Designing a minibinder against mannosyl-3-phosphoglycerate phosphatase

How can a small helical protein cover exposed hydrophobic side chains while also satisfying the charged and polar groups scattered among them? That is the problem at this site on mannosyl-3-phosphoglycerate phosphatase from Gammaproteobacteria. Burying nonpolar surface is generally favorable, but a polar group that gives up its water needs a new partner.

The target sequence is: MRCMKDLIIFTDLDGSLLDDETYRASPADSLFETLNTQGIPVVFNSSKTFPEMLKIRRSMGNHQPFVVENGSAVYVPLDHEIAGTKGLEPAHSYLRCVLGVSHQRIKDFVNSAGEAFKYTALTQMSEAECASVTGLSGYDVLMAQTREFSEPLLWRDSEASLKKLSDMALSEGLRLVMGGRFVHLMGDTDKNLAQRWLVNRMRLVHEKDYKIMALGDSENDAQMLADADYPVLIRSERHGFPDIETKSPVYRTKRTGPSGWYEAVRTIVLRELI

The starting binder, 66 residues long, is: DDRDFARRALRFARLLTRRNDSERSQRKLRRMEQIMQRGLDDSDRQEAQSLLIKIMEDDERFFRRR

Backbone model:
Amino acid sequence: MRCMKDLIIFTDLDGSLLDDETYRASPADSLFETLNTQGIPVVFNSSKTFPEMLKIRRSMGNHQPFVVENGSAVYVPLDHEIAGTKGLEPAHSYLRCVLGVSHQRIKDFVNSAGEAFKYTALTQMSEAECASVTGLSGYDVLMAQTREFSEPLLWRDSEASLKKLSDMALSEGLRLVMGGRFVHLMGDTDKNLAQRWLVNRMRLVHEKDYKIMALGDSENDAQMLADADYPVLIRSERHGFPDIETKSPVYRTKRTGPSGWYEAVRTIVLRELI
Amino acid sequence: DDRDFARRALRFARLLTRRNDSERSQRKLRRMEQIMQRGLDDSDRQEAQSLLIKIMEDDERFFRRR
């Protein structure tokens, strides 16, 4: 069977590739060498910030392009095959495509909405407060607060007020995305837009008709999964499978987190290749 | 707040530059120290944030033996 040739894997991190409590990738990380040998890139597509991703990528030896802050930007290593394509600008030690809006524009919106709504912005929390609500500690809190394109809000108001804020955001070209305990205020982008952008570049450069596998566990992954050829929902101990519509049948894992990730990739991708 | 963030960013940057005592990292650290002396607001946070990221990247390269 040859249908798994020319595959790109896009994956969420927390609750999918990474354990929600330990942040370990075992046993999923045991597949990375085989995937690399088969020429199958694994692209991280996450709510996380650039500095958070820098740390995670280093720990896993990932050298692929990656998506930060829920599709707000695609970062591309300088030596990657798509680095010569149009639509990239220098940023940090990488190239990037910005699909969202600056954090400053979002901050200005948040400040204008101030007293109308009850919430706490993650980037304005003390270290202790942020650690308490996120479960992060030490410099991981600092990295989560080092944001370029989004502002997580700990919502303390009614659902009706949240809808009003959402409508206000839309009128200014912004949007709200649910992500765990937070509502993320960001530009009018999503994980699927970033995924499509990257896939188009990969197709042009390599002249291959790539198939797309996407793995996530929650509602903020819905758009990433919707257009995938091999969409995967990772079982969660914290919530049920989200109700999403996808172009292709969804593989729902029996195991949670990285064990579910391992299960799906081994079953769908590597079994058919061998 | 922004001043508290910048203070914590500087503290982390100092830690990283003790391990990687390169001239490029030291220049970035000195710039962060200058920002903290001024007591300015929004643009100071963004610059401190950018400098911290660059120091983190310098640290990563140093330990990868590039």

All structures and effects on binding described here come from computation, not from experiment. The binder meets the target mainly through its first and third helices. Mutations always refer to the binder, and each design is compared with the parent sequence, the best design up to that point.

What does Phe5Ile do in the first helix? The design ranks far lower and is dropped. Phe5 lies against the target's Leu142, Gln145 and Thr146, whereas isoleucine keeps only Gln145 and picks up Thr123. The binder's first two residues also lose their hydrogen bonds to target Gln124. The smaller, branched side chain probably cannot cover the patch as a flat ring does.

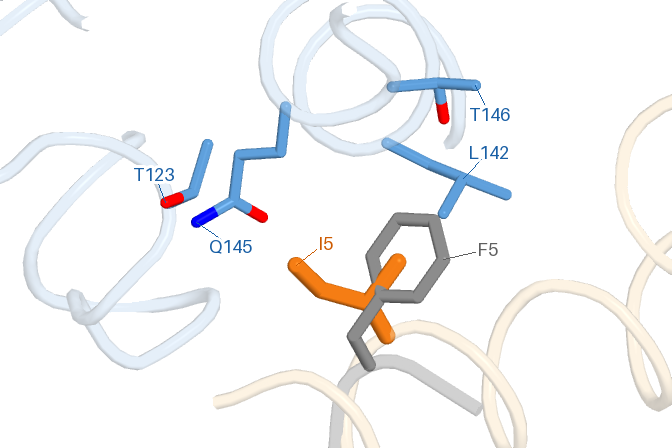
Phe5Ile, with the old side chain in gray, the new one in orange, and target residues Thr123, Leu142, Gln145 and Thr146 in blue. Here and below, any dashes link polar atoms that lie close in one sampled model; the text goes by what most predictions agree on, which may be fewer bonds.

How do Glu60Met and Phe63Leu fare together in the third helix? The modelled interface improves, and this becomes the parent sequence. Glu60 touches target Leu54, while methionine lies against both Leu54 and Arg58. Binder residue 63 only grazes Arg58 before and after, and binder Phe12 loses touch with target Met143. An uncharged, flexible chain at position 60 may suit this surface, though neither mutation is tested alone.

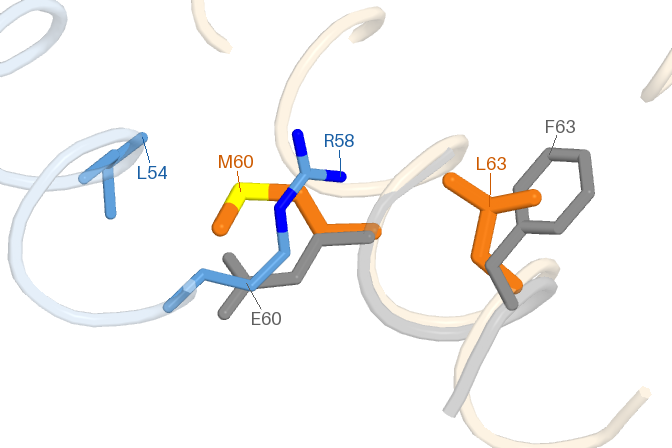
Glu60Met and Phe63Leu beside target Leu54 and Arg58.

What follows from Asp2Leu with Gln49Thr? The design is predicted to bind far worse, so neither is kept. Asp2 forms a salt bridge with target Lys107 and a hydrogen bond with Gln124, while leucine finds no lasting partner. In the third helix, threonine still touches target Thr146 but lacks glutamine's hydrogen bond to the Arg147 backbone. Both mutations remove polar links, and either could be responsible.

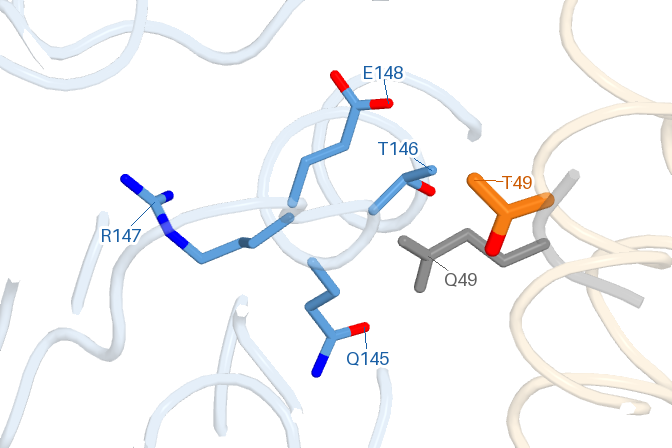
Gln49Thr with target Gln145, Thr146, Arg147 and Glu148.

What happens when Arg8Met accompanies Glu57Asp? The modelled interface deteriorates sharply, and the parent sequence stays. Methionine lies along target Glu127, Val141 and Leu142, without arginine's hydrogen bond to Gln145. Aspartate, one carbon shorter than glutamate, preserves the hydrogen bonds to target Ser93 but no longer reaches Phe50 or His92. Binder Asp2 also loses its salt bridge, so several losses may contribute.

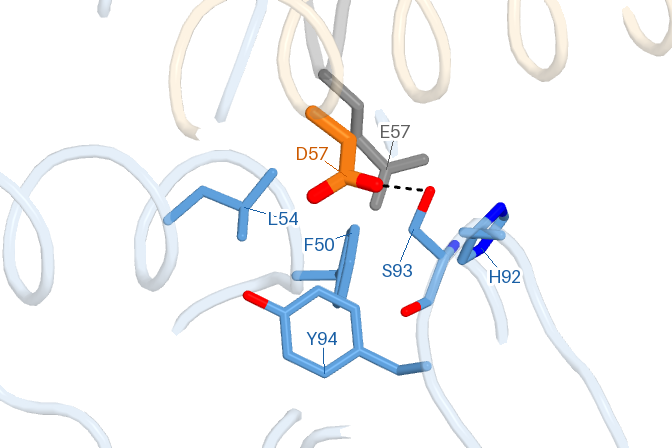
Glu57Asp among target Phe50, Leu54, His92, Ser93 and Tyr94.

How does the third helix respond to Ile53Asp and Arg61His? The design ranks far lower and is set aside. In the parent sequence, Ile53 nestles among target Phe50, His92 and Thr146, and binder Arg61 hydrogen-bonds to target Ser93. The mutant cannot be placed reliably on the target, so its contacts are unknown. The cost of burying a carboxylate beside aromatic rings is a plausible but unproven cause.

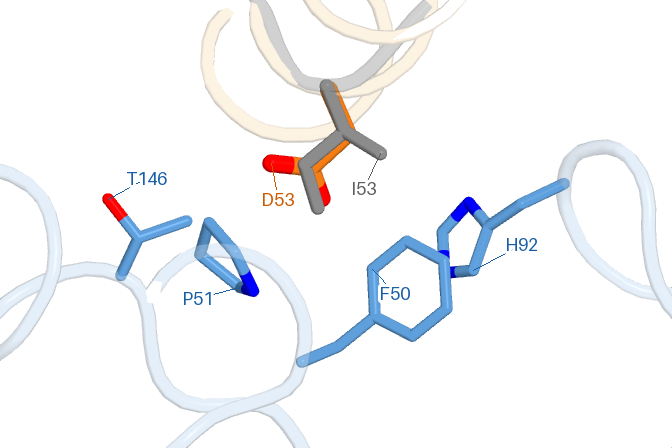
Ile53Asp, laid onto the parent sequence's pose, with target Phe50, Pro51, His92 and Thr146.

What is the effect of Arg8Ser alone? Predicted binding is much worse, and arginine stays. Its long side chain runs from the first helix across target Glu127 and Leu142 and hydrogen-bonds to Gln145. Serine offers just a hydrogen bond to Glu127, and binder Asp42 loses its salt bridge to target Lys107. Together with the methionine design, this suggests that position 8 benefits from both reach and a polar tip.

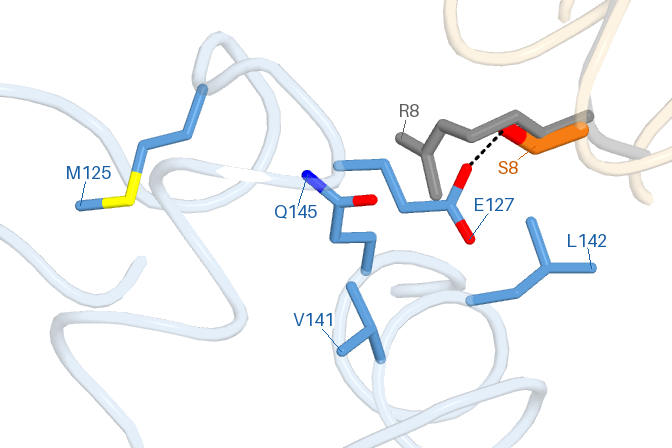
Arg8Ser with target Glu127, Val141, Leu142 and Gln145.

Where does a design with Asp1Gly and Phe5Tyr rank? It ranks higher, and both mutations carry forward. Tyrosine retains the ring's contacts with target Leu142, Gln145 and Thr146 and adds a hydrogen bond to Thr146. Binder residue 1 bonds to target Gln124 backbone to backbone, which glycine can also do. The added hydroxyl is an attractive explanation, but glycine's share cannot be separated out.

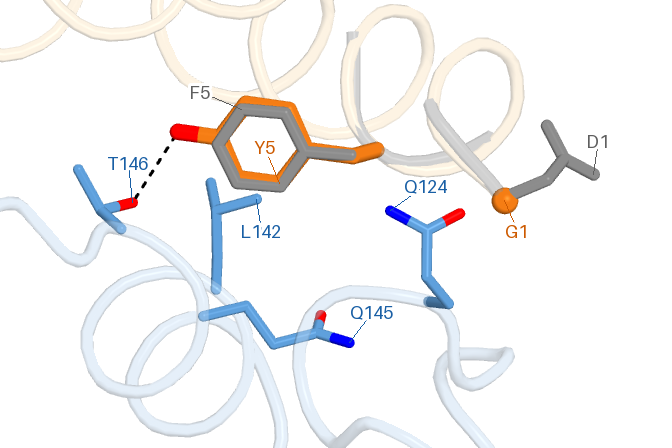
Phe5Tyr and Asp1Gly with target Gln124, Leu142, Gln145 and Thr146.

What if Glu57Asp is paired with Arg61Glu? The modelled interface deteriorates greatly, and the pair is discarded. Aspartate keeps a hydrogen bond to target Ser93 but loses the bond to its backbone, along with the contacts to target Phe50 and His92. Binder Glu61 does not replace arginine's bond to Ser93. The third helix appears to lose much of its hold on this target loop.

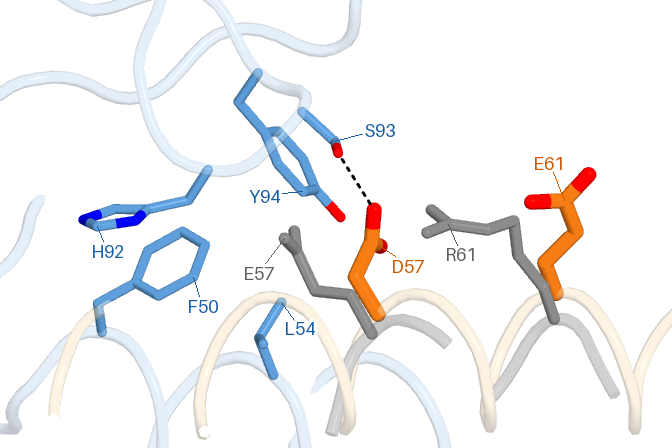
Glu57Asp and Arg61Glu near target Phe50, His92, Ser93 and Tyr94.

What does Ala9Met bring to the first helix? The design is predicted to bind far worse, so alanine remains. Alanine sits against target Leu142, which the larger methionine merely brushes. Elsewhere, binder Asp2 loses its links to target Lys107 and Gln124, and binder Arg45 loses its bond to the target's Thr123 backbone and comes near the like-charged Lys107. The extra bulk probably disturbs how the binder seats.

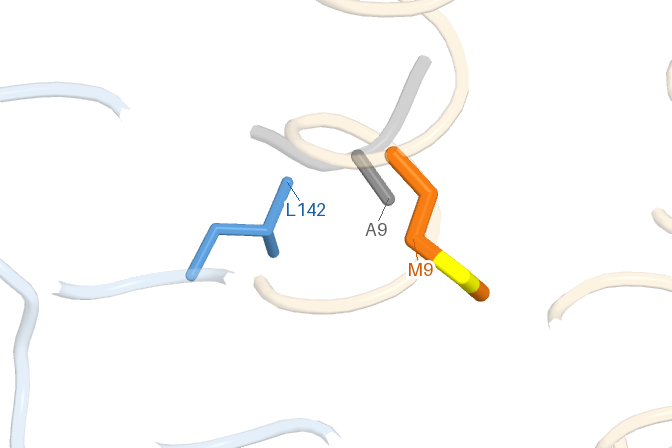
Ala9Met next to target Leu142.

How does Asp2Asn compare with the parent sequence? It is predicted to bind better and is carried forward. Asparagine keeps the hydrogen bond to target Gln124 while giving up the salt bridge to Lys107. No new contact explains the gain. Since binder Asp42 already pairs with Lys107, a neutral amide may serve at position 2 with a smaller cost for shedding water.

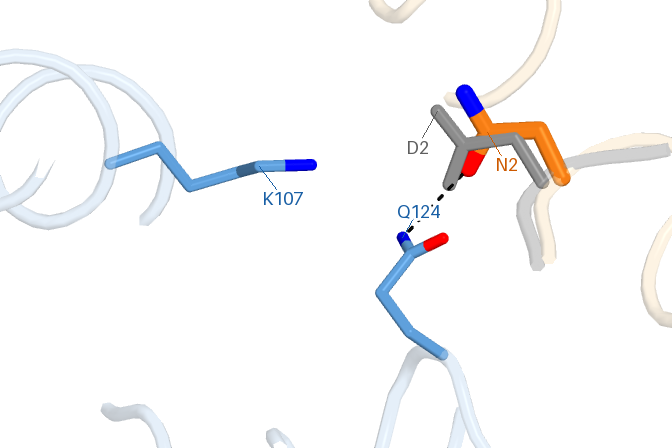
Asp2Asn with target Lys107 and Gln124.

What comes of Glu57His with Arg61Thr? The design ranks much lower and goes no further. Histidine rests against target Ser93 and Tyr94, lacking glutamate's hydrogen bonds and its contacts with target Phe50 and His92. Threonine makes no persistent contact. Neither position now hydrogen-bonds to Ser93, which may account for part of the decline.

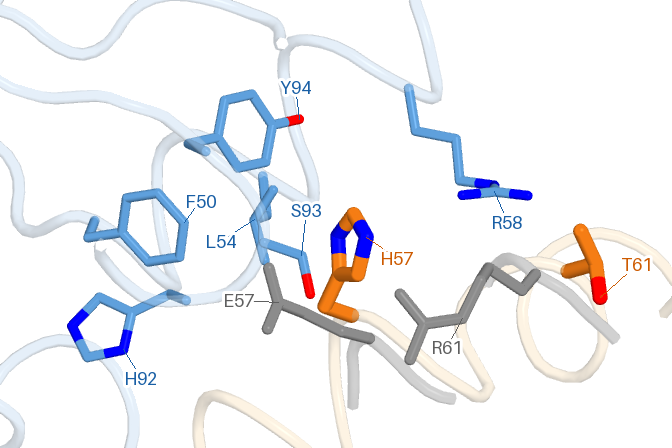
Glu57His and Arg61Thr with target Phe50, His92, Ser93 and Tyr94.

How do Asp42Ser and Met60Phe, toward opposite ends of the third helix, affect the design? The modelled interface deteriorates markedly, leaving the parent sequence in place. Serine forfeits the salt bridge to target Lys107 and only skims that residue and Gln104. Phenylalanine touches target Arg58 but loses Leu54. The missing charge pair, the rigid ring or both could be to blame.

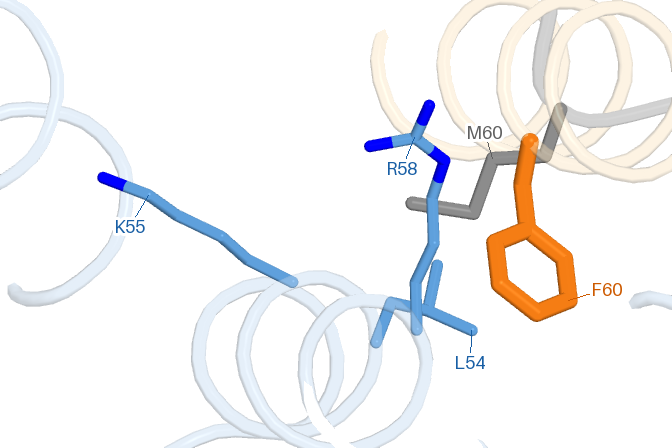
Met60Phe beside target Leu54, Lys55 and Arg58.

What results from Met56Ile plus Glu57Val? The design ranks about the same and is not adopted. Met56 fits against target Pro51 and Met143, whereas isoleucine makes only glancing contact with Pro51 and Leu54. Valine loses the hydrogen bonds to target Ser93 but still meets Phe50 and His92, and binder Ile53 gains contact with target Glu148. Covering those rings may matter more at position 57 than bonding to Ser93, although paired mutations can mask each other.

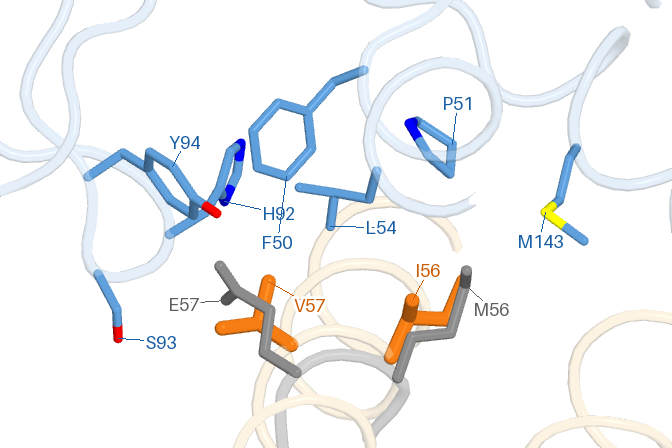
Glu57Val and Met56Ile with target Phe50, Pro51, His92, Ser93 and Met143.

What happens with Asp42Ala and Glu57Gln? The design is predicted to bind worse, and both acids stay. Alanine cannot form the salt bridge to target Lys107. Glutamine maintains contact with target Phe50 and His92, and hydrogen-bonds to the His92 backbone instead of Ser93. Because the rings remain covered, the lost salt bridge seems the likelier cause, though it is not isolated.

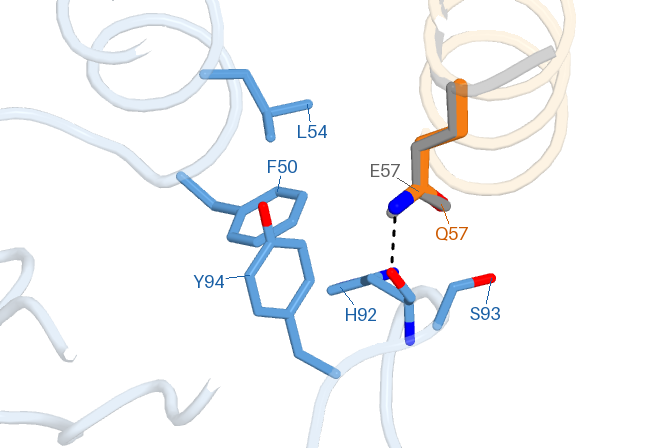
Glu57Gln among target Phe50, His92, Ser93 and Tyr94.

What does Gln46Glu do in the third helix? Predicted binding is essentially unchanged, and the parent sequence stands. Glutamine hydrogen-bonds to target Gln104, while glutamate has no stable contact. That bond apparently contributes little, as often happens when water can take a partner's place.

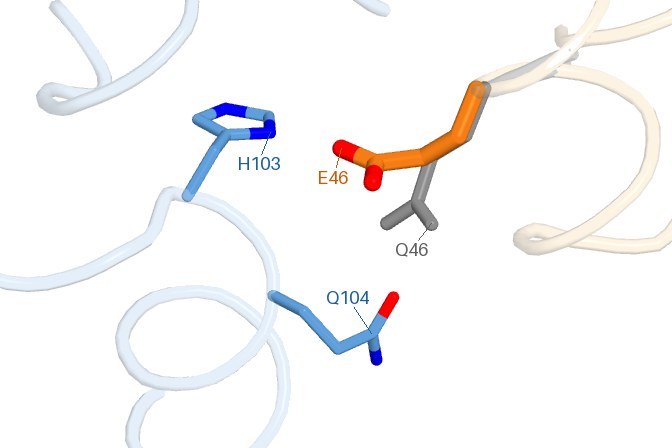
Gln46Glu near target His103 and Gln104.

How does Met60Gln fare? It ranks roughly level with the parent sequence, which keeps methionine. Glutamine likewise lies against target Leu54 and Arg58, and adds a hydrogen bond to the Leu54 backbone. A flexible, neutral chain spanning both residues seems sufficient, whereas glutamate and phenylalanine each engage only part of this patch.

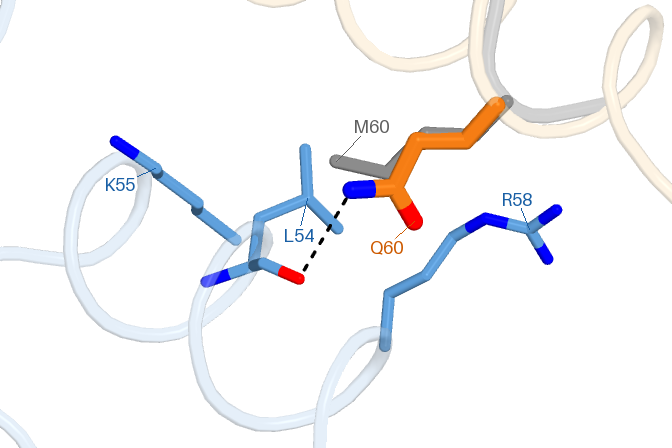
Met60Gln with target Leu54, Lys55 and Arg58.

What do Asn2Thr and Phe12Met do in the first helix? The modelled interface deteriorates steeply, and neither is retained. Threonine loses the hydrogen bond to target Gln124. Phe12 in this parent sequence spans target Tyr139, Leu142 and Met143, but methionine misses Met143, and binder Ala9 loses contact with Leu142. The helix probably loosens at both mutated sites, in unknown proportions.

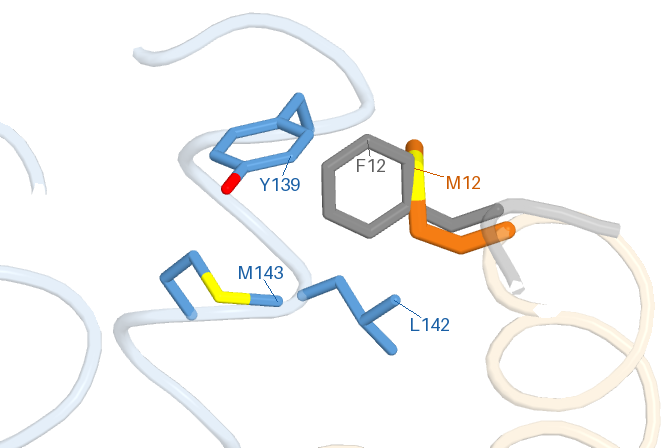
Phe12Met with target Tyr139, Leu142 and Met143.

The best design overall carries Asp1Gly, Asp2Asn, Phe5Tyr, Glu60Met and Phe63Leu. It ranks far higher than the start, and its interface is predicted with confidence.

Its sequence is: GNRDYARRALRFARLLTRRNDSERSQRKLRRMEQIMQRGLDDSDRQEAQSLLIKIMEDDMRFLRRR

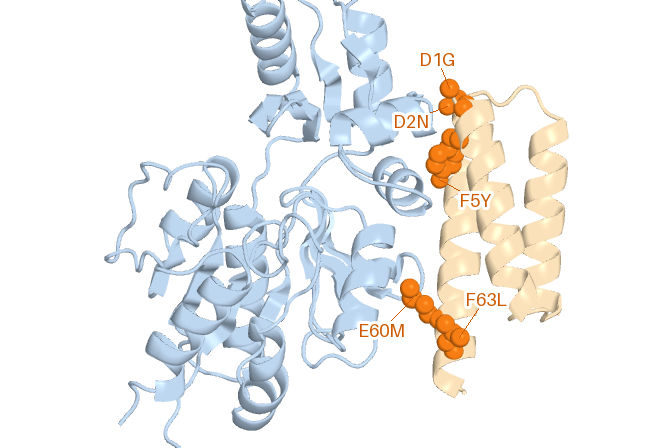
The whole final complex, with the target in pale blue, the binder in pale orange, and side chains that differ from the start as orange spheres.

What, then, does this target want from a binder? Along the first helix, the predictions favor close cover of target Leu142 and its neighbors. That means an aromatic ring at binder position 5, where tyrosine also bonds to target Thr146, a long arginine at 8, a small alanine at 9 and probably phenylalanine at 12. At position 2 they favor a neutral amide that hydrogen-bonds to target Gln124.

Along the third helix, where the evidence comes mostly from paired mutations, the predictions favor an acid at 42 facing target Lys107, a hydrophobic residue at 53, a side chain at 57 that reaches target Phe50 and His92, and arginine at 61 bonding to target Ser93. Position 60 accepts methionine or glutamine, and 46 accepts glutamine or glutamate. The changes to avoid are removing the ring at 5, shortening 8 and enlarging 9, and, less certainly, placing aspartate at 53 or 57, putting a ring at 60 or neutralizing 42.